Designing a minibinder for a Pirellulaceae DUF3806 domain-containing protein

This site mixes exposed hydrophobic side chains with many acidic ones, so a binder must cover greasy surface without stranding charges away from water. The target is a DUF3806 domain-containing protein from Pirellulaceae, and the binder is a helical protein of 90 residues. Every structure and binding outcome here comes from computational prediction, not measurement.

Target sequence: MPDPAHVVQSSPSAETMRLMDLVAADAAEILDVSLGDSPQVIIEAIDQCVREIQKGCGPELDAEEDLVMLLGSLWGNQIVQALSWQWVNIDLTDSDPPFAAIGVVSPDRDKVIYPFNFVSLCVEKDVLVNILLVYNVLTEKPESAVYDPGSCENVMTRIQHMVPPE

Starting binder sequence: SLREEALARVDRVFAEAGKKWTDATRLRLFRYLARRAVKRIGQGATGEQTAAQQQEAIDLLDEILEAIKNPKPSQEAIDRIFGKVLDYLA

A model of the two together, with the target as the first chain:
Amino acid sequence: MPDPAHVVQSSPSAETMRLMDLVAADAAEILDVSLGDSPQVIIEAIDQCVREIQKGCGPELDAEEDLVMLLGSLWGNQIVQALSWQWVNIDLTDSDPPFAAIGVVSPDRDKVIYPFNFVSLCVEKDVLVNILLVYNVLTEKPESAVYDPGSCENVMTRIQHMVPPE
Amino acid sequence: SLREEALARVDRVFAEAGKKWTDATRLRLFRYLARRAVKRIGQGATGEQTAAQQQEAIDLLDEILEAIKNPKPSQEAIDRIFGKVLDYLA
Repeated sequence: MPDPAHVVQSSPSAETMRLMDLVAADAAEILDVSLGDSPQVIIEAIDQCVREIQKGCGPELDAEEDLVMLLGSLWGNQIVQALSWQWVNIDLTDSDPPFAAIGVVSPDRDKVIYPFNFVSLCVEKDVLVNILLVYNVLTEKPESAVYDPGSCENVMTRIQHMVPPE
Repeated sequence: SLREEALARVDRVFAEAGKKWTDATRLRLFRYLARRAVKRIGQGATGEQTAAQQQEAIDLLDEILEAIKNPKPSQEAIDRIFGKVLDYLA
């Protein structure tokens, strides 16, 4: 079993957070939801949008728009709001190849979601969309997804392996 | 058109930056801002923006494209660019 690279975490700057909030508000308009709607309603809308994109039925956007940025920012903000998770810069400085991304981490830092990376995988590589499923697990059966504190386990991968499609 | 040329330039510059950057999320955030500046450049051609606003968008785009040539910018450099563009887009 290979050891994970060192995980370095830092807080995003206020400017980065303002950008993600702006992008999330744009995404809510595109999905025809209110930022005041419950996180479940918003996350369900995100999950459905990604599924529609995979079917070739996604929203019509200007060439300048970036669905990965739009949906990832909105999704991550809902996880932060609903579960008291936190946005972090994650840097795997010793990995080969090096990896750095922004994600949302749980209070015990045992879980991470990389909203931009996962949406990108769904829309570009047709990966199974489990955005709503993961949220329901985290809210309704949190004891089924408990890992070592500080381990930063990628929840989207771990839960998919725990709940086979049949 | 000026918009189409700007968008093509953005795509070329960001493809090259992608070969050097390790922080893919931050690079994508810069690309989002660059693409929003391109949209504003196009709005100058449609009359939705003044010529002065269009020139400001061109200048911001140039600043973004220059900044991403450094694949490991300081947090202060990132924050300056993000803040400036966010103030413009507000």

Each mutant makes one substitution in the best design so far and is compared with that design.

1. Q: Binder Y32, in helix 2, lies against target L19, V23, D66 and M69 and hydrogen-bonds to D26. Might the Y32->K mutant be expected to bind more poorly?

A: Yes, far poorer binding is expected. No reliable bound arrangement emerges. Lysine probably cannot replace a ring that covers hydrophobic surface while positioning a hydroxyl.

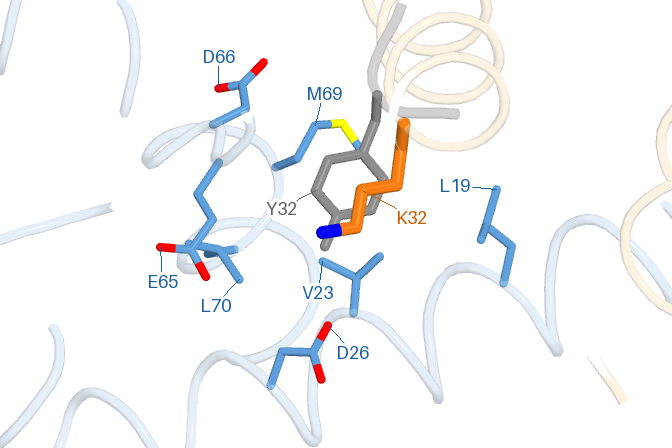
Y32->K near target L19, V23, D26 and M69, with the old side chain gray, the new one orange and target residues blue. The close-ups each come from a single predicted structure, whose polar contacts are dashed; the discussion ignores those that don't recur across predictions.

2. Q: Binder T25, in helix 2, contacts target A101, I102 and F116 and hydrogen-bonds to the I102 backbone. If the binder carried T25->D, would binding get stronger?

A: Yes, it is predicted to get much stronger, and D25 is carried forward. The contacts are unchanged and do not explain the gain, though a carboxylate may accept the backbone hydrogen bond more strongly.

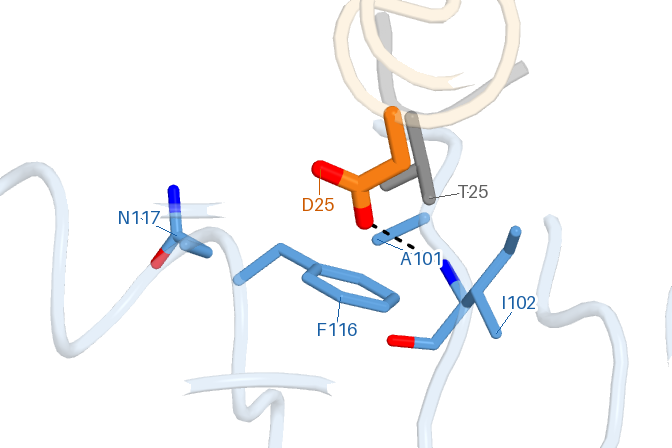
T25->D beside target A101, I102 and F116.

3. Q: Binder L7, in helix 1, only grazes target A63. Would L7->D hurt the binder's grip?

A: No, predicted binding holds steady, and L7 stays. Aspartate makes no lasting target contact, suggesting that this position contributes little.

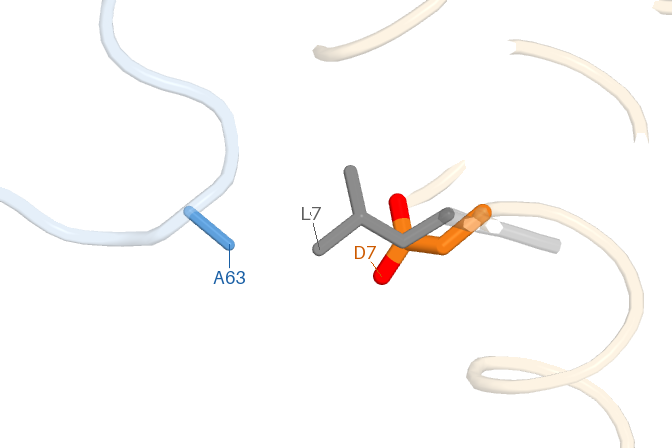
L7->D beside target A63.

4. Q: Binder R28, in helix 2, rests against target D66, V68 and M69, forming a salt bridge with D66. Might R28->I be expected to bind more poorly?

A: Yes, much poorer binding is expected. Isoleucine touches only target M69, and binder R26 loses its hydrogen bond to target N89. Arginine's reach and charge probably both matter.

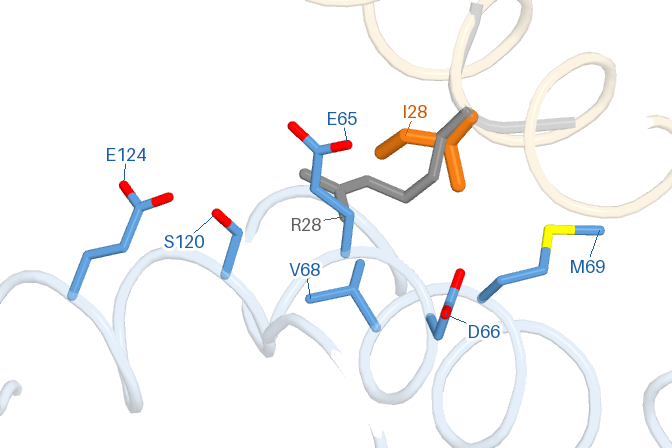
R28->I near target D66, V68 and M69.

5. Q: If the same R28, paired with target D66 and touching V68 and M69, underwent R28->T, would binding get stronger?

A: No, it is predicted to weaken greatly. Threonine also keeps only target M69, so a small polar group seems no substitute for a long cation.

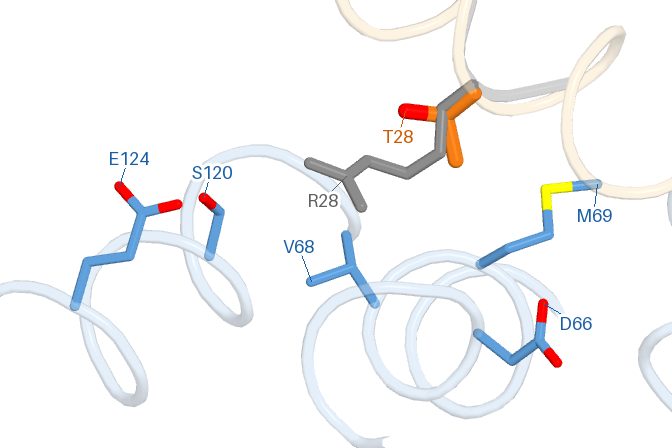
R28->T near target D66, V68 and M69.

6. Q: Binder D23, in a loop, sits against target A100. Would D23->E hurt the binder's grip?

A: Yes, modelled binding weakens sharply. Glutamate merely brushes A100, and the hydrogen bond from binder R26 to target N89 disappears. With charge conserved, the extra length may be what disturbs the loop's fit.

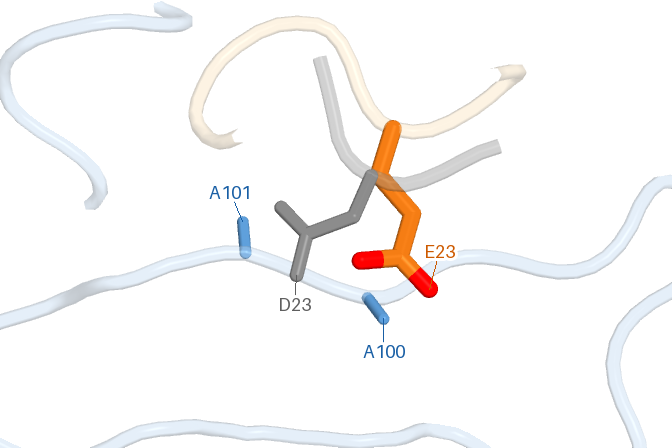
D23->E beside target A100 and A101.

7. Q: Binder L86, in helix 4, leans on target R18 and L19. Might L86->D be expected to bind more poorly?

A: Yes, far poorer binding is expected. The prediction settles on no dependable complex. Placing a charge against target L19 probably costs more than any attraction to R18 repays.

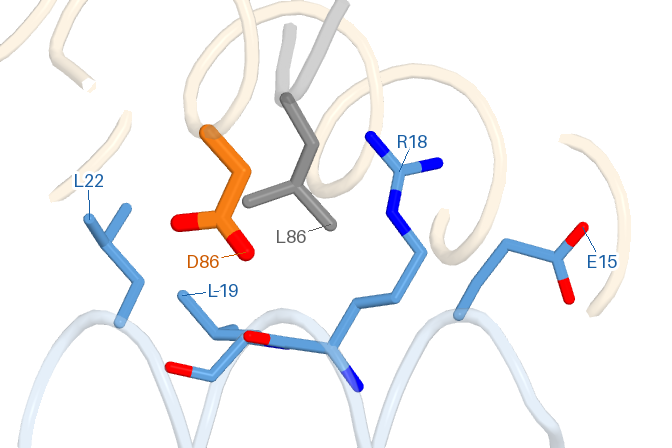
L86->D laid onto the earlier design's pose, near target E15, R18, L19 and L22.

8. Q: Binder L33, in helix 2, contacts target L19. If the binder carried L33->R, would binding get stronger?

A: No, it is predicted to become much weaker. Arginine reaches target L19, L22 and V23 and pairs with D26, while binder L29 and Y32 gain contacts. However, binder D23 and R26 lose target A100 and N89, respectively. The added contacts may not repay partly burying a charge and shifting the interface.

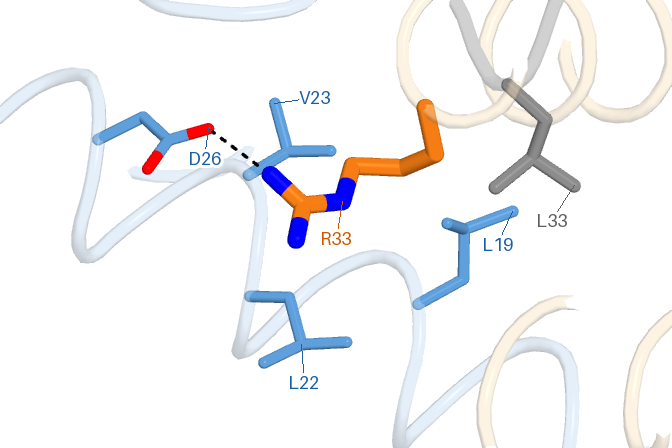
L33->R near target L19, L22, V23 and D26.

9. Q: Binder L29, in helix 2, nestles against target L19 and M69. Would L29->Q hurt the binder's grip?

A: No, the predicted grip improves greatly, and Q29 is carried forward alongside D25. Glutamine keeps both contacts. Binder T22 gains target P98 and F99, and binder R26 switches its hydrogen bond from target N89 to T16. The benefit may come from this resettling of the neighbours.

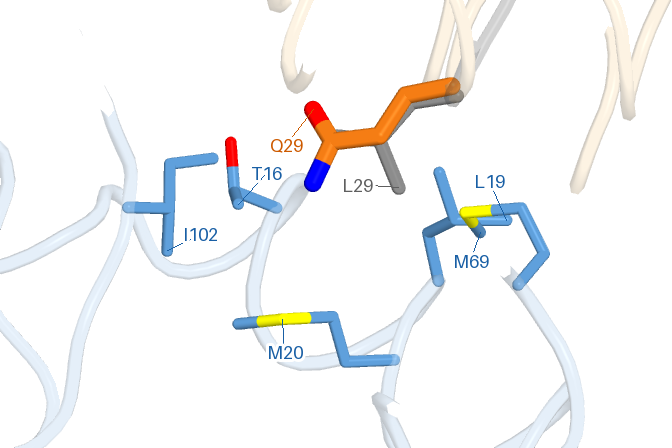
L29->Q near target T16, L19, M20 and M69.

10. Q: Binder R28 now forms salt bridges with target D66 and E124 while touching V68 and M69. Might R28->V be expected to bind more poorly?

A: Yes, poorer binding is expected. Valine retains only target M69. Binder R35 picks up a salt bridge with target D66, but apparently cannot make up for the missing arginine.

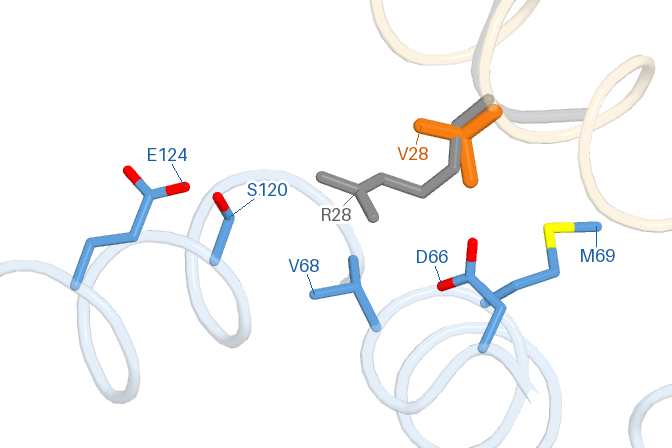
R28->V near target D66, V68, M69 and E124.

11. Q: Binder R35, in helix 2, touches target E64 and hydrogen-bonds to the backbone of A63 and E64. With R35->L, would binding get stronger?

A: No, computed binding stays about the same, and R35 remains. Leucine still touches target E64, now joined by binder V38. The hydrogen bonds go, as do salt bridges to target D62 and E124, suggesting that these are dispensable or offset by packing.

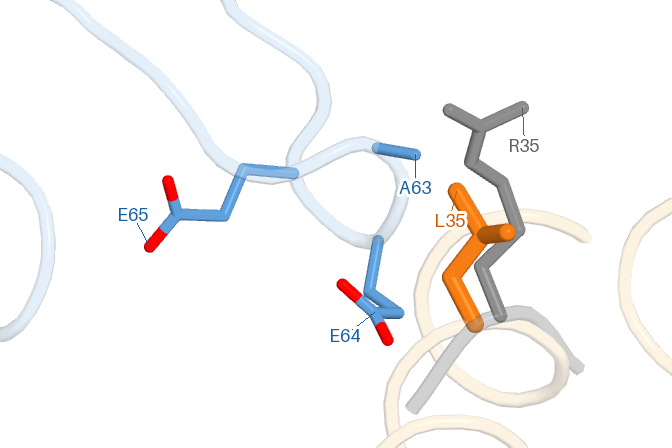
R35->L beside target A63, E64 and E65.

12. Q: Binder R36, in helix 2, forms a salt bridge with target D26. Would R36->K hurt the binder's grip?

A: No, binding is expected to hold steady, and R36 stays. Lysine finds no stable partner on the target. The original bridge may add little because water competes for both charges.

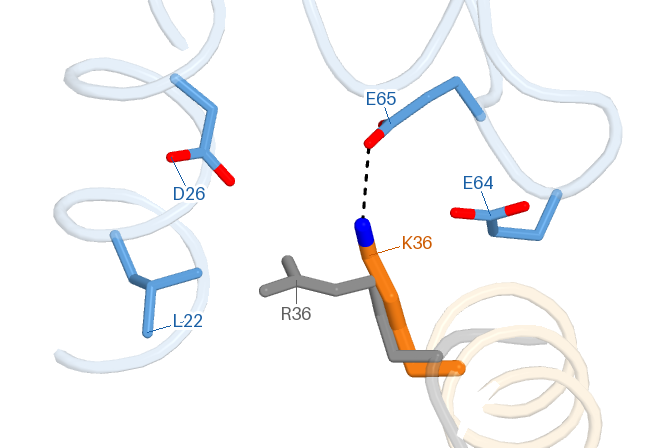
R36->K near target L22, D26, E64 and E65.

13. Q: Binder A24, in helix 2, has only glancing contact with target A100. Might A24->V be expected to bind more poorly?

A: No, similar binding is predicted, and valine is not adopted. It too only skims A100, so its added bulk probably buries little surface.

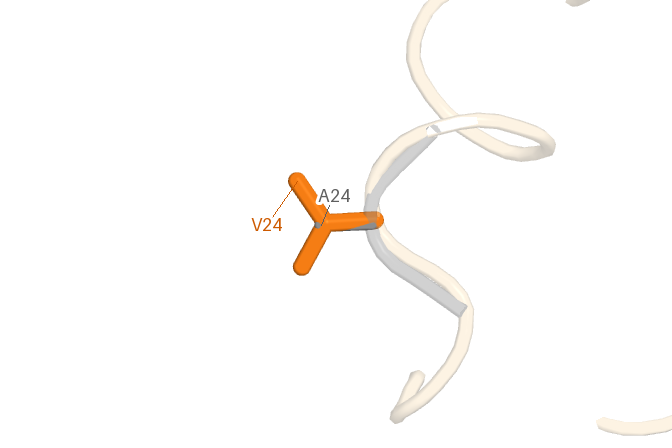
A24->V, with no target residue near enough to be drawn.

14. Q: Binder D25 fits against target A101, I102 and F116 and hydrogen-bonds to the I102 backbone. If the binder carried D25->Q, would binding get stronger?

A: No, it is predicted to weaken severely. No convincing docked structure results. Glutamine lacks the charge and is probably too long for a backbone bond that both threonine and aspartate can make.

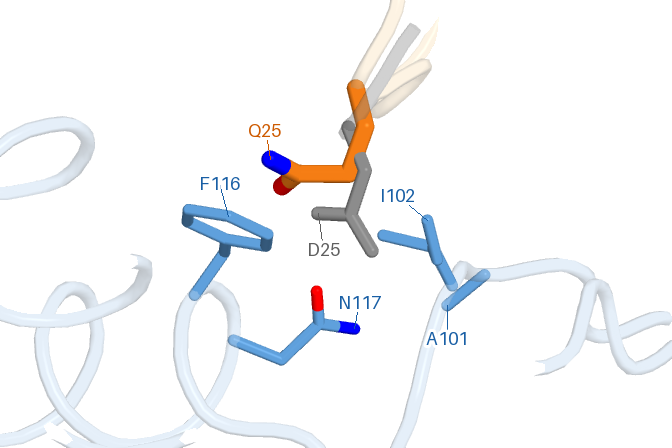
D25->Q beside target A101, I102 and F116.

15. Q: Binder G83, in helix 4, scarcely reaches target E15 and R18. Would G83->S hurt the binder's grip?

A: No, modelled binding is about the same, and G83 stays. Serine meets the same residues just as lightly, suggesting room for a small side chain but no reward.

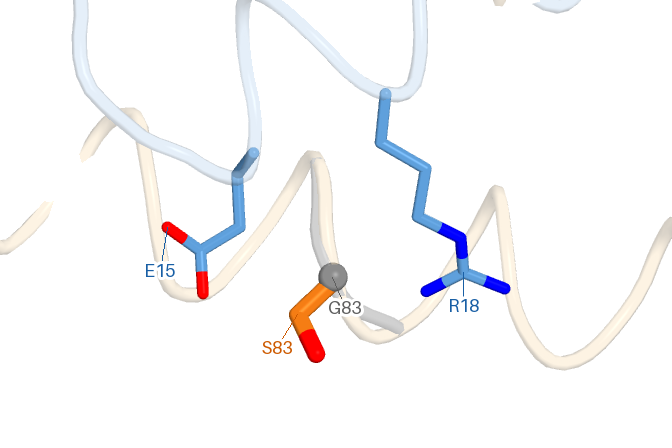
G83->S beside target E15 and R18.

16. Q: Binder F82, in helix 4, covers target E15, T16 and L19. Might F82->N be expected to bind more poorly?

A: Yes, much poorer binding is expected. Asparagine loses target L19 and hardly reaches E15 and T16. It is probably too small and polar to replace the ring.

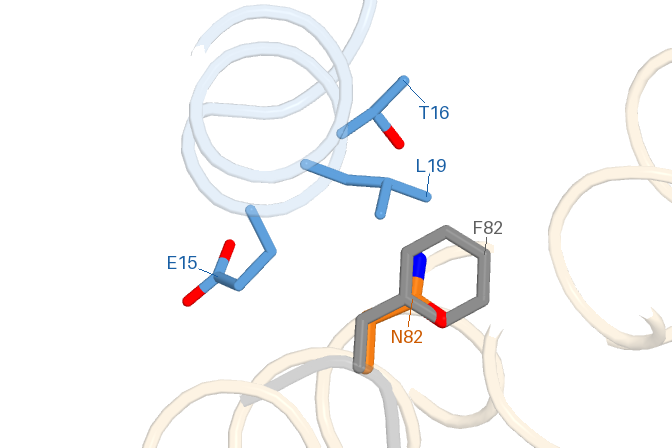
F82->N near target E15, T16 and L19.

17. Q: Binder A24 lies at the fringe of target A100. If the binder carried A24->T, would binding get stronger?

A: No, predicted binding stays about the same, and A24 remains. Like valine, threonine only brushes A100, consistent with a peripheral position.

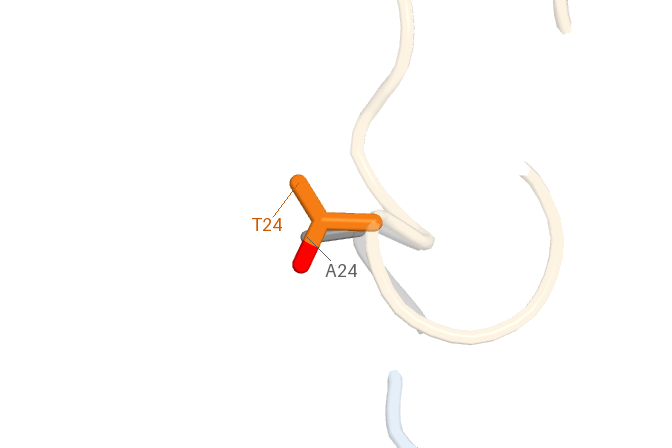
A24->T, with no target residue close enough to appear.

The best design overall carries T25->D/L29->Q and is predicted to bind far better than the start.

Final binder sequence: SLREEALARVDRVFAEAGKKWTDADRLRQFRYLARRAVKRIGQGATGEQTAAQQQEAIDLLDEILEAIKNPKPSQEAIDRIFGKVLDYLA

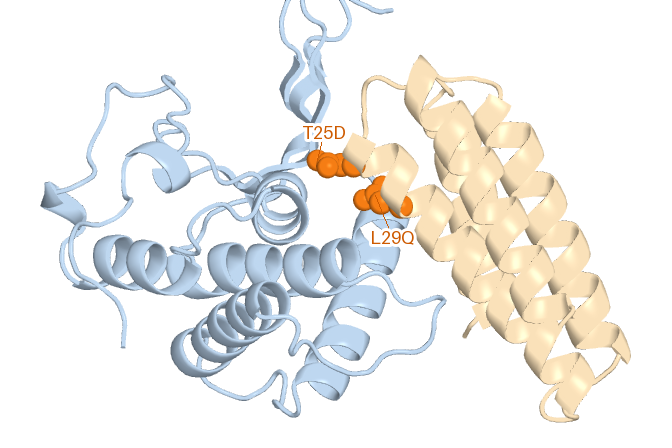
The final complex, with the target pale blue, the binder pale orange and the changed side chains, D25 and Q29, as orange spheres.

The predictions favor a binder that covers the hydrophobic patch around target L19, V23 and M69 and its surroundings, using aromatic Y32 and F82 and aliphatic L33 and L86. The charged or polar replacement tried at each is heavily penalized, even when it adds contacts. Binder position 29 differs, with glutamine preferred to leucine against the same patch.

Beside that patch, the predictions favor polar side chains of the right length: binder D25 at the target I102 backbone, binder D23 against target A100, and the long, positive binder R28 reaching target D66. Binder positions 7, 24, 35, 36 and 83 tolerate the substitutions tried, without gain. For predicted binding, the things to avoid are longer side chains at 23 or 25, short neutral ones at 28, and charge or small polar groups in place of the hydrophobic anchors.